# Side-chain chemistry at the interface of a minibinder and a DUF488 protein

This site on a DUF488 family protein from Alcaligenaceae sets hydrophobic side chains and exposed loop backbone among arginines and lysines. A binder has to cover the nonpolar surface while compensating any polar or charged group it takes out of water. The structures and binding outcomes here are all predicted by a model, and none comes from experiment.

Target sequence: MNVGIRRVYDPPRSAEGFRVFVDRLWPRGMRKDQLEYDLWEKEIAPTPGLRKWFGHMPARWDEFGKKYRQELEKPETQERLREIIKAAGRRNITLLYGARDAEHNHSLILADAIKRLY

Starting minibinder, 93 residues: HHNYVEVTEDDEDYLESVAQIDENDDEELDYLDRDELQDILEQVLAYIAQQEGGSEARRLLRQARSMSKKELKKELKKAIKELKKVLKRVAQQ

Co-folded model of the target and the binder:
Amino acid sequence: MNVGIRRVYDPPRSAEGFRVFVDRLWPRGMRKDQLEYDLWEKEIAPTPGLRKWFGHMPARWDEFGKKYRQELEKPETQERLREIIKAAGRRNITLLYGARDAEHNHSLILADAIKRLY
Amino acid sequence: HHNYVEVTEDDEDYLESVAQIDENDDEELDYLDRDELQDILEQVLAYIAQQEGGSEARRLLRQARSMSKKELKKELKKAIKELKKVLKRVAQQ
């Protein structure tokens, strides 16, 4: 069982399993029927304050990861992550995101946080 | 080049997600940078103008590029309120 990420504008890959969209806003230019997803979980995205502090600055990426992991450790958020795992069952999980920077977006940290619950 | 904003039926789900923003929560809007505020405002105003034919929405759409972050936030709050009303009327048709 694997936890991966994919940008919503890229073509789906094989064996994606349970697909979770993890942004706060729906992707521009995409109807609901154009994105195959199983769950839209916007409540686990970084808080607005953390997002503003990060400001898409790669130099802040390591500290962003530490702060976002702290947000994910909150009991309510941990419960949401376990619900995702339960809903996926034995399938792979693919987190869907919109950001253009594939190397510095929150879905990477989130995928790691989900993996740690196994 | 001109950044003409077109709103199609492909954007209605995005706009519904924008309408879920709490326009009375200044902190959430304060976290958006200027470019994000402009982009969201332009999408909302273009939709409103398309659905309602409003000359004010079209006027603001033309001016958004020159607005400060503070002006964009002020106008976006108003535009979200109007967007909610427009989406409700459209849903009743």
């Amino acid at each position: 069982m694997n936890v991966g990420i994919r940008r919503v504008y890229d073509p789906p890959r094989s064996a994606e399993g349970f697909r979770v969209f993890v942004d706060r806003l729906w992707p521009r230019g995409m109807r609901k029927d154009q994105l195959e997803y199983d769950l839209w979980e916007k409540e686990i995205a970084p808080t607005p304050g953390l997002r503003k502090w990060f400001g898409h600055m790669p130099a802040r990426w390591d500290e962003f990861g530490k702060k976002y992991r702290q947000e994910l450790e909150k009991p309510e958020t941990q419960e949401r992550l376990r619900e995702i795992i339960k809903a996926a069952g034995r399938r792979n999980i693919t987190l869907l995101y919109g950001a253009r920077d594939a190397e510095h977006n929150h879905s990477l940290i989130l995928a790691d946080a989900i993996k740690r619950l196994y | 080049h001109h950044n003409y904003v077109e709103v199609t039926e492909d954007d209605e789900d995005y706009l519904e997600s924008v309408a879920q923003i709490d326009e009375n929560d200044d902190e959430e809007l304060d976290y958006l940078d200027r470019d994000e505020l402009q982009d969201i405002l332009e999408q909302v105003l273009a939709y409103i103008a398309q659905q309602e034919g409003g000359s004010e929405a079209r006027r603001l759409l033309r001016q958004a590029r020159s607005m400060s972050k503070k002006e964009l936030k002020k106008e976006l709050k108003k535009a979200i309120k109007e967007l909610k009303k427009v989406l409700k009327r459209v849903a009743q048709q």

Each step mutates the template, meaning the best design so far, and is compared with it.

## 1. Y31->G

Binder Y31, in helix 2, rests against target P48, G49 and K52. With glycine here, the modelled interaction gets much stronger, and the variant becomes the template.

The G31 backbone hydrogen-bonds to target R51, and binder E36 gains a hydrogen bond to target H56. Removing the ring probably allows a closer approach.

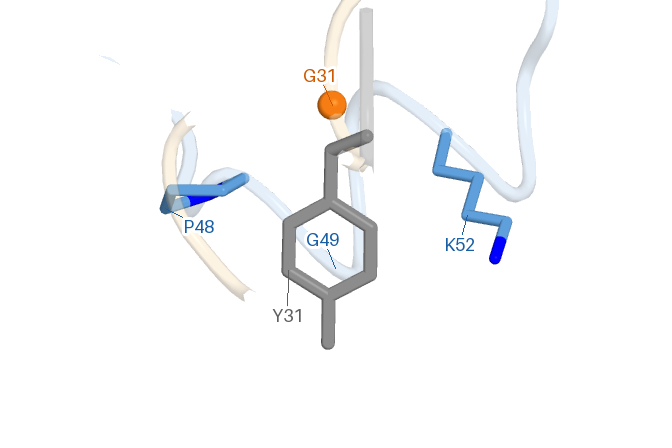
Y31->G beside target P48, G49 and K52, with the old side chain gray, the new residue orange and target residues blue. Dashes in these pictures mark polar contacts in a single prediction; the discussion ignores those that don't recur across predictions.

## 2. D39->N

In helix 3, binder D39 forms a salt bridge with target R28. The asparagine variant scores below the template and is set aside.

N39 hardly reaches the arginine. The amide is about the size of the carboxylate, so the missing charge is the likely cost.

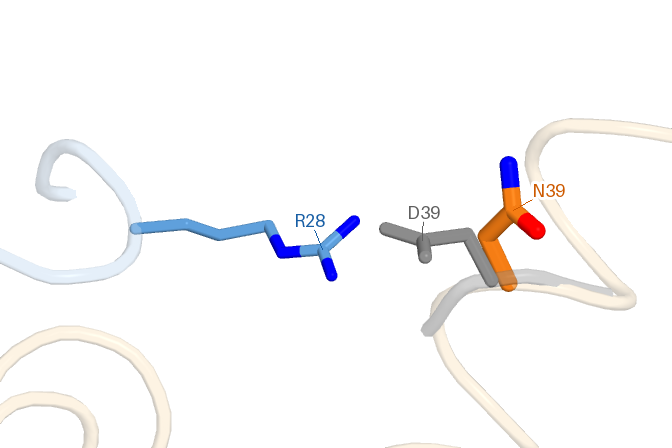
D39->N with target R28.

## 3. D10->E/G31->V

Binder D10, in helix 1, lies against target G29 and R31 and shares a backbone hydrogen bond with M30. Binder G31 bonds to target R51. The pair brings a large predicted loss.

E10 keeps those contacts. V31 meets target P48 and R51 without the backbone bond, and binder E27 also touches P48. Branched valine may hold the backbone away, though neither mutation is tested alone.

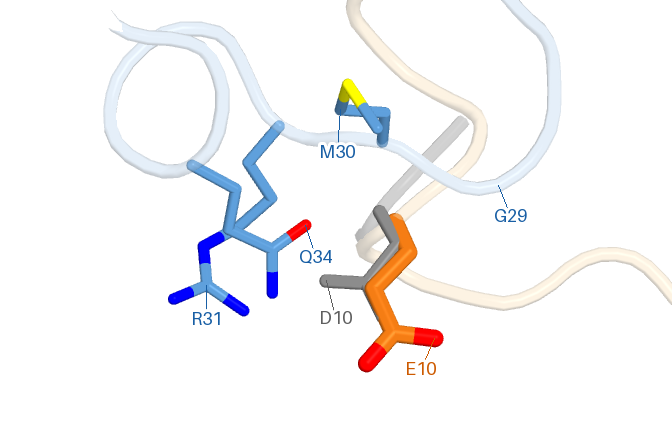
D10->E with target G29, M30, R31 and Q34.

## 4. Q20->E

Binder Q20, in helix 1, only grazes target K42. Glutamate leaves the ranking about level, and the template stays.

E20 forms a salt bridge with that lysine. The attraction may do little more than repay the cost of taking both charges partly out of water.

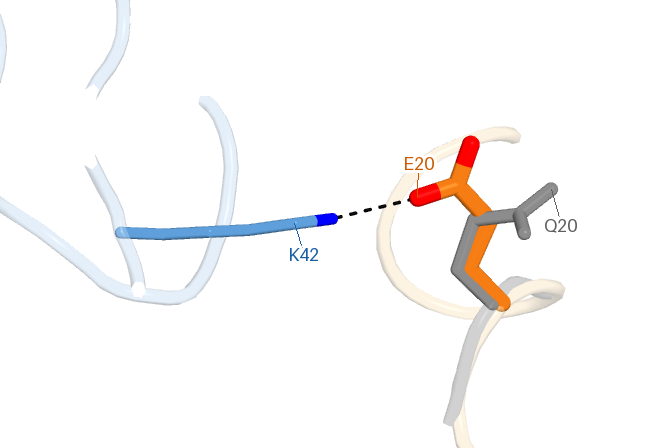
Q20->E with target K42.

## 5. Q43->V

Binder Q43, in helix 3, leans on target R28. Valine gives a predicted gain and is carried forward.

V43 still touches R28, but the arginine changes partners. It loses its salt bridge to binder D39, packs and pairs with binder D11, and hydrogen-bonds to the backbone of binder E6. The smaller nonpolar side chain plausibly makes room for this arrangement.

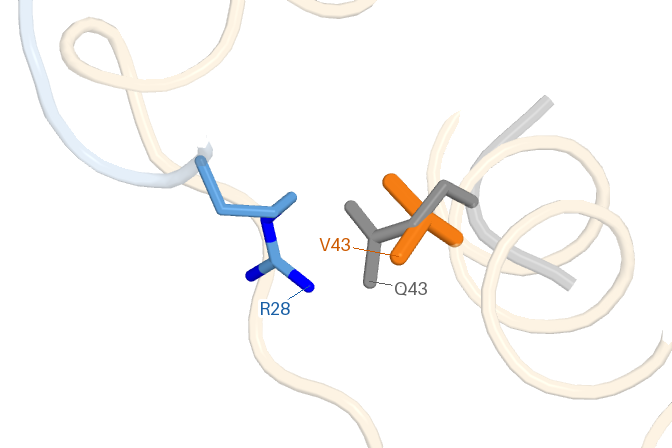
Q43->V with target R28.

## 6. D13->P/G31->A

Binder D13, in helix 1, contacts target W26 and K32 and hydrogen-bonds to the K32 backbone, while binder G31 bonds to target R51. The double mutant scores about even with the template and is not kept.

Both hydrogen bonds go. P13 sits against target W26, R31 and K32, and A31 against target P48 and R51. Binder E16 pairs with target K32, and binder E28 replaces E36 as the partner of R51. These new contacts may offset the losses.

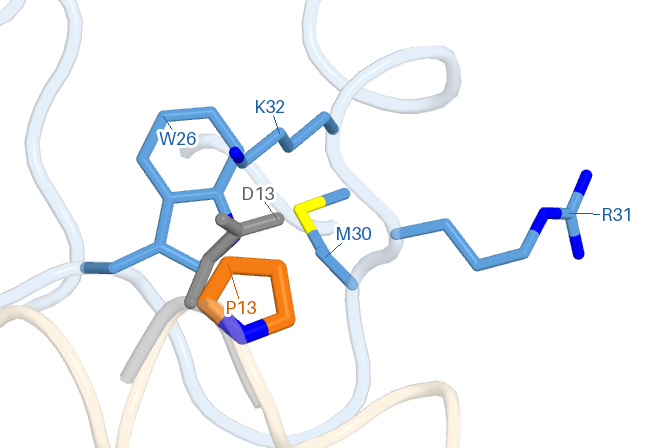
D13->P with target W26, M30, R31 and K32.

## 7. D30->H/I40->V

Binder D30, in helix 2, brushes target K52, and binder I40, in helix 3, packs against target L25. By the model, this variant is much less likely to bind.

H30 now lies against the lysine, while V40 nearly loses the leucine. Thinner hydrophobic packing, the removal of an acid near a lysine, or both could be responsible.

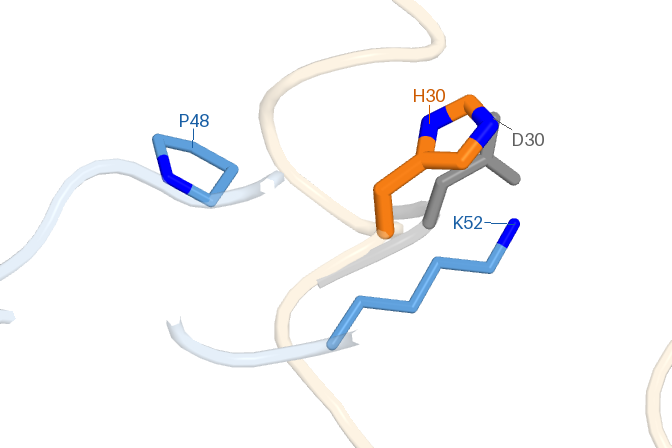
D30->H with target P48 and K52.

## 8. D10->T/I21->V

In this template, binder D10 has a salt bridge to target R31 alongside its other loop contacts. Binder I21, in a loop, touches target L25. Together the mutations rank worse.

T10 keeps the packing and the backbone bond to target M30 but cannot form the salt bridge, and V21 scarcely reaches L25. Either loss could explain the result.

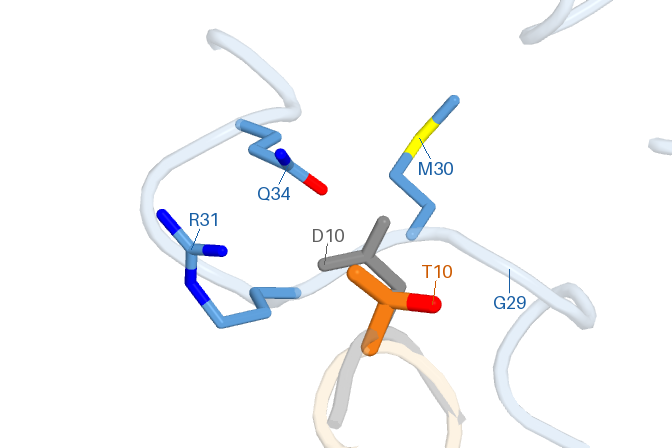
D10->T with target G29, M30, R31 and Q34.

## 9. E9->W

Binder E9, in helix 1, makes only marginal contact with target R31. Tryptophan weakens the modelled interaction.

W9 does pack against the arginine, so the contacts do not explain the loss. Giving up negative charge near a basic loop may contribute.

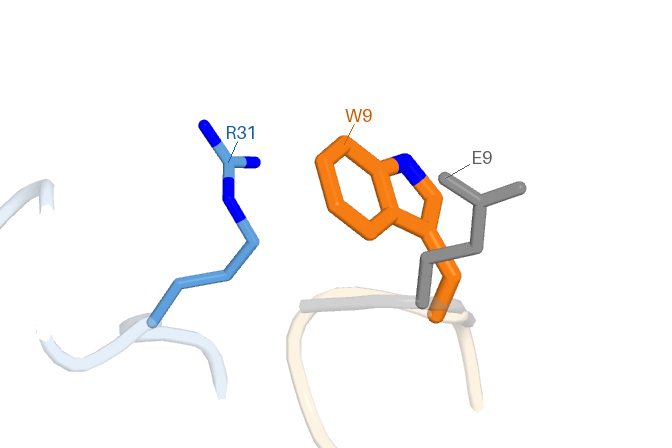
E9->W with target R31.

## 10. Y14->H

Binder Y14, in helix 1, covers target P27 and R28. Histidine makes little predicted difference, so tyrosine stays.

H14 retains both contacts and hydrogen-bonds to the backbone of target W26, while binder V18 and I40 lose their packing on target L25. The polar gain and nonpolar losses may roughly cancel.

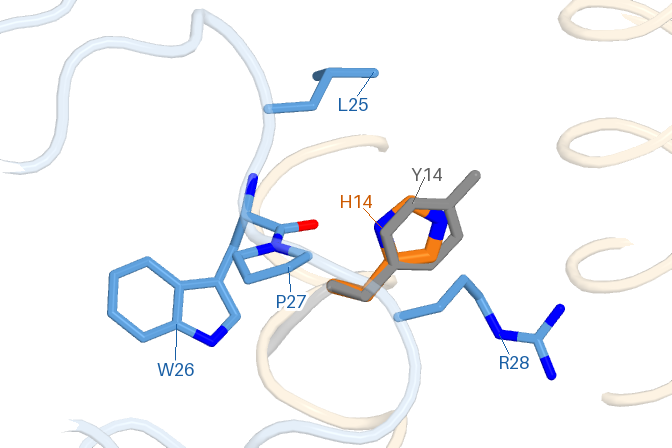
Y14->H with target L25, W26, P27 and R28.

## 11. S17->Y/E36->Q

Binder S17, in helix 1, nestles against target L25 and W26 and hydrogen-bonds to the W26 backbone. Binder E36, in helix 3, pairs with target R51 and bonds to H56. The variant scores far below the template.

The model cannot place it reliably, so its contacts are unknown. Crowding by tyrosine and the loss of glutamate's charge are both possible causes.

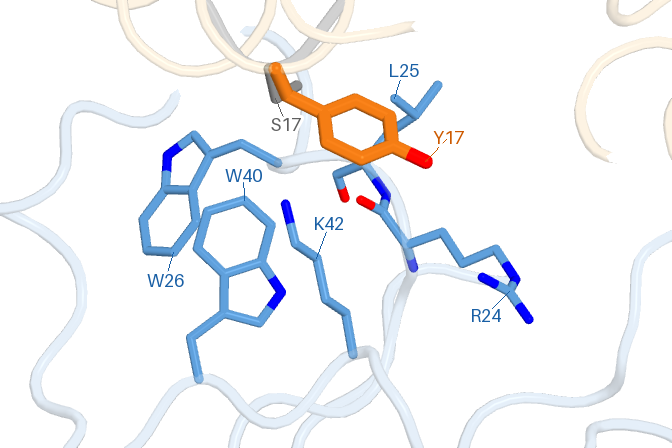
S17->Y, laid onto the template's pose, with target R24, L25, W26, W40 and K42.

## 12. G31->A

Binder G31, whose backbone bonds to target R51, now changes alone. Alanine ranks about the same, and glycine is retained.

A31 trades the hydrogen bond for packing against target P48, R51 and K52, and the R51 salt bridge again passes from binder E36 to E28. There appears to be room for a methyl group.

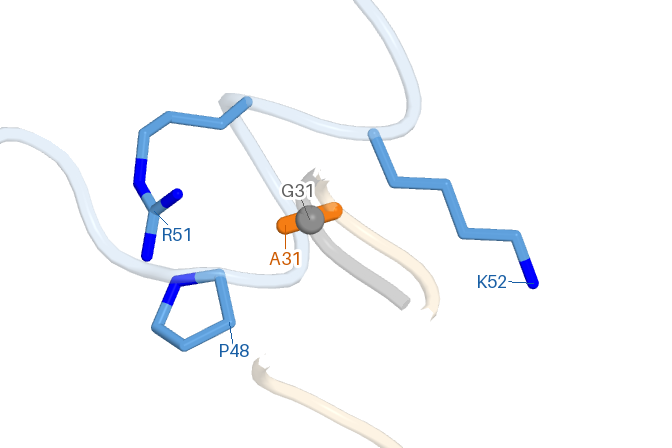
G31->A with target P48, R51 and K52.

## 13. E12->I/L32->Y

Binder E12, in helix 1, has no consistent target contact, and binder L32, in a loop, just skims target R51. The pair scores above the template, and both mutations are carried forward.

I12 still has no steady partner, whereas Y32 packs against target L25. Binder Y14 gains contact with target W26, binder E28 takes over target R51 from E36, and binder D10 loses its packing on target R31. Fuller coverage of L25 is a plausible reason, but neither mutation is isolated.

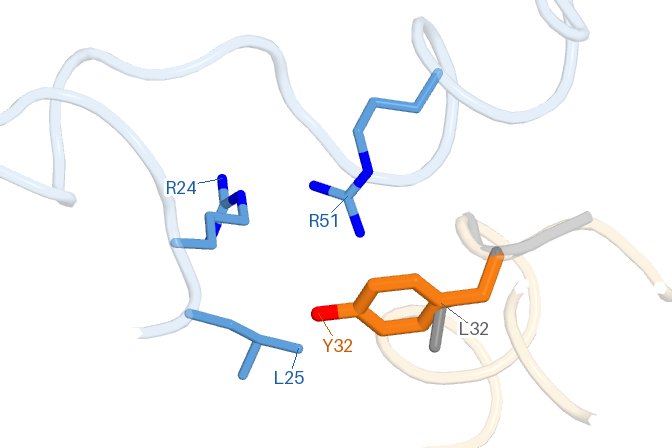
L32->Y with target R24, L25 and R51.

## 14. Y14->S

Binder Y14 now spans target L25, W26, P27 and R28. Serine produces a large predicted loss.

S14 offers only a hydrogen bond to the W26 backbone. Binder V18 leaves L25, and target R51 shifts from binder E28 to E36 and Y32. Histidine makes the same kind of bond without a penalty in step 10, which suggests that packing by a ring is what matters.

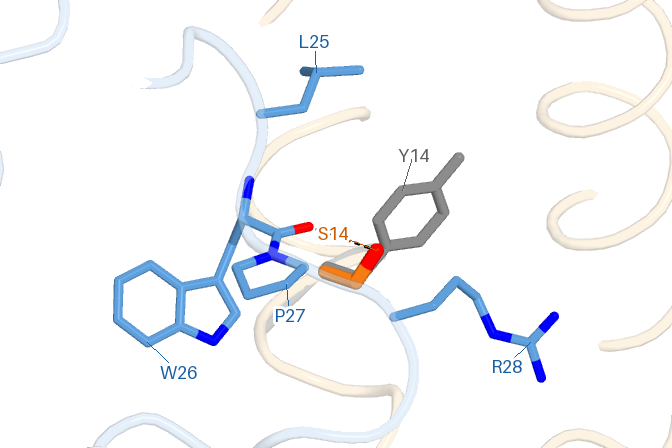
Y14->S with target L25, W26, P27 and R28.

## 15. S17->Y

Binder S17, tucked against target L25 and bonded to the W26 backbone, is mutated by itself this time. The modelled interaction gets much weaker.

Y17 reaches target W26, K32 and W40 but loses the hydrogen bond. Binder Y14 comes off target P27, and binder V18 off L25. The bulky ring probably wedges helix 1 away from the loop, and could alone account for step 11.

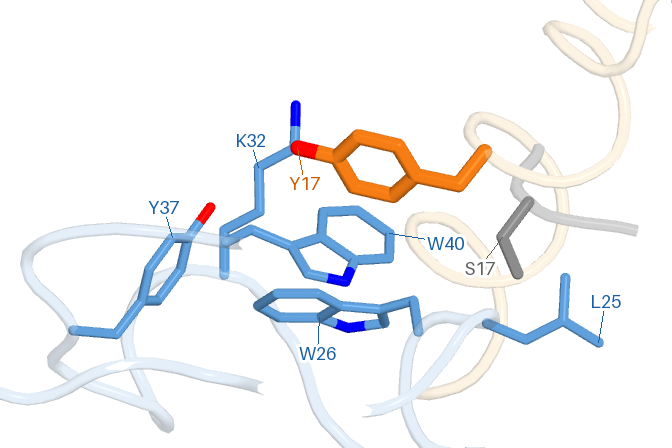
S17->Y with target L25, W26, K32, Y37 and W40.

## 16. G31->D

Aspartate replaces binder G31, which meets target R51 through its backbone. The variant ranks far worse.

D31 keeps that bond, touches target P48 and forms a salt bridge with target R24. Elsewhere, target R31 switches from binder D10 to D13, and target R51 from binder E28 to E36. These contacts do not readily explain the loss, though confining a carboxylate in a tight space may be costly.

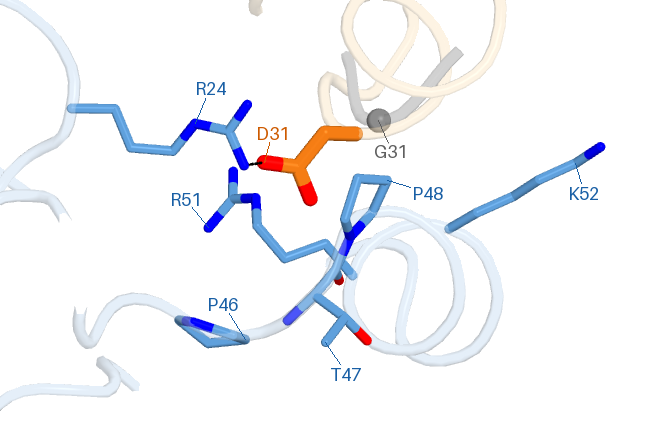
G31->D with target R24, P46, T47, P48, R51 and K52.

## 17. Y14->W/V18->L

Binder Y14 lies along target L25 through R28, and its helix 1 neighbor V18 touches L25. Enlarging both makes the design less likely to bind, by the model.

L18 still meets L25, but W14 covers only P27 and R28. Binder I21 loses L25, and R28 loses its bond to binder E6 and its packing with D11. Added bulk at either position may disturb the fit.

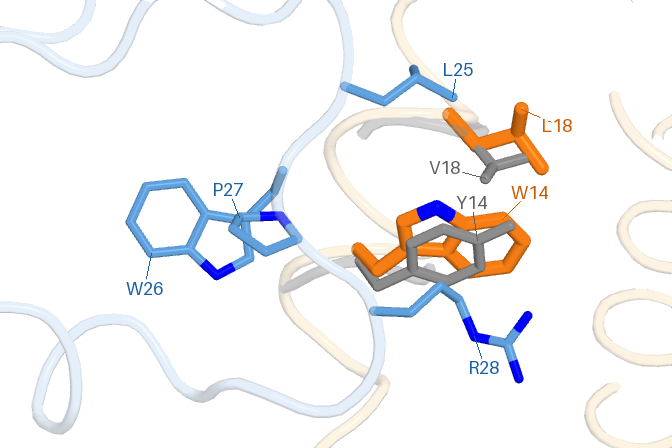
Y14->W/V18->L with target L25, W26, P27 and R28.

## The best design

The template from step 13, carrying E12->I/Y31->G/L32->Y/Q43->V, is the best overall. It ranks far better than the start, and its interface is predicted with confidence.

Final sequence: HHNYVEVTEDDIDYLESVAQIDENDDEELDGYDRDELQDILEVVLAYIAQQEGGSEARRLLRQARSMSKKELKKELKKAIKELKKVLKRVAQQ

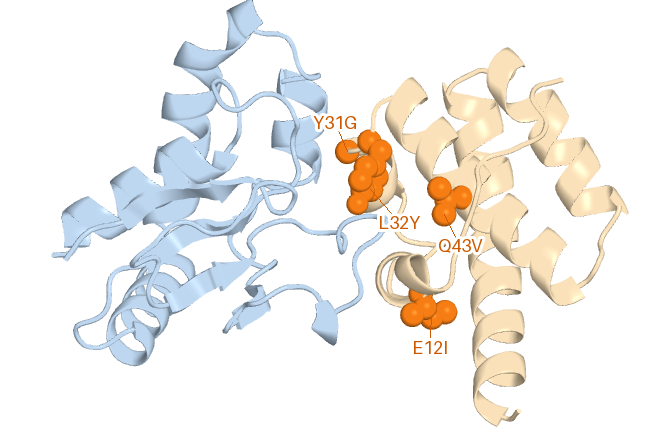
The final complex, with the target pale blue, the binder pale orange and side chains that differ from the start as orange spheres.

## What this target wants

The predictions favor a helix fitted closely to the target loop from L25 to R31. Binder position 14 suits a medium-sized ring, tyrosine or histidine, and position 17 a small residue that can hydrogen-bond to the loop backbone. Binder V18, I21, Y32 and I40 surround target L25, although the support for keeping them comes from paired mutations.

Binder position 31 does best as glycine or alanine, and position 43 prefers valine to glutamine. Binder D10, D11 and E28 supply acidic partners for the target's arginines, but an extra salt bridge does not guarantee a predicted gain. The model disfavors bulk at binder positions 17 and 31, loss of the ring at 14, and the tested replacements of the acids at 9 and 39.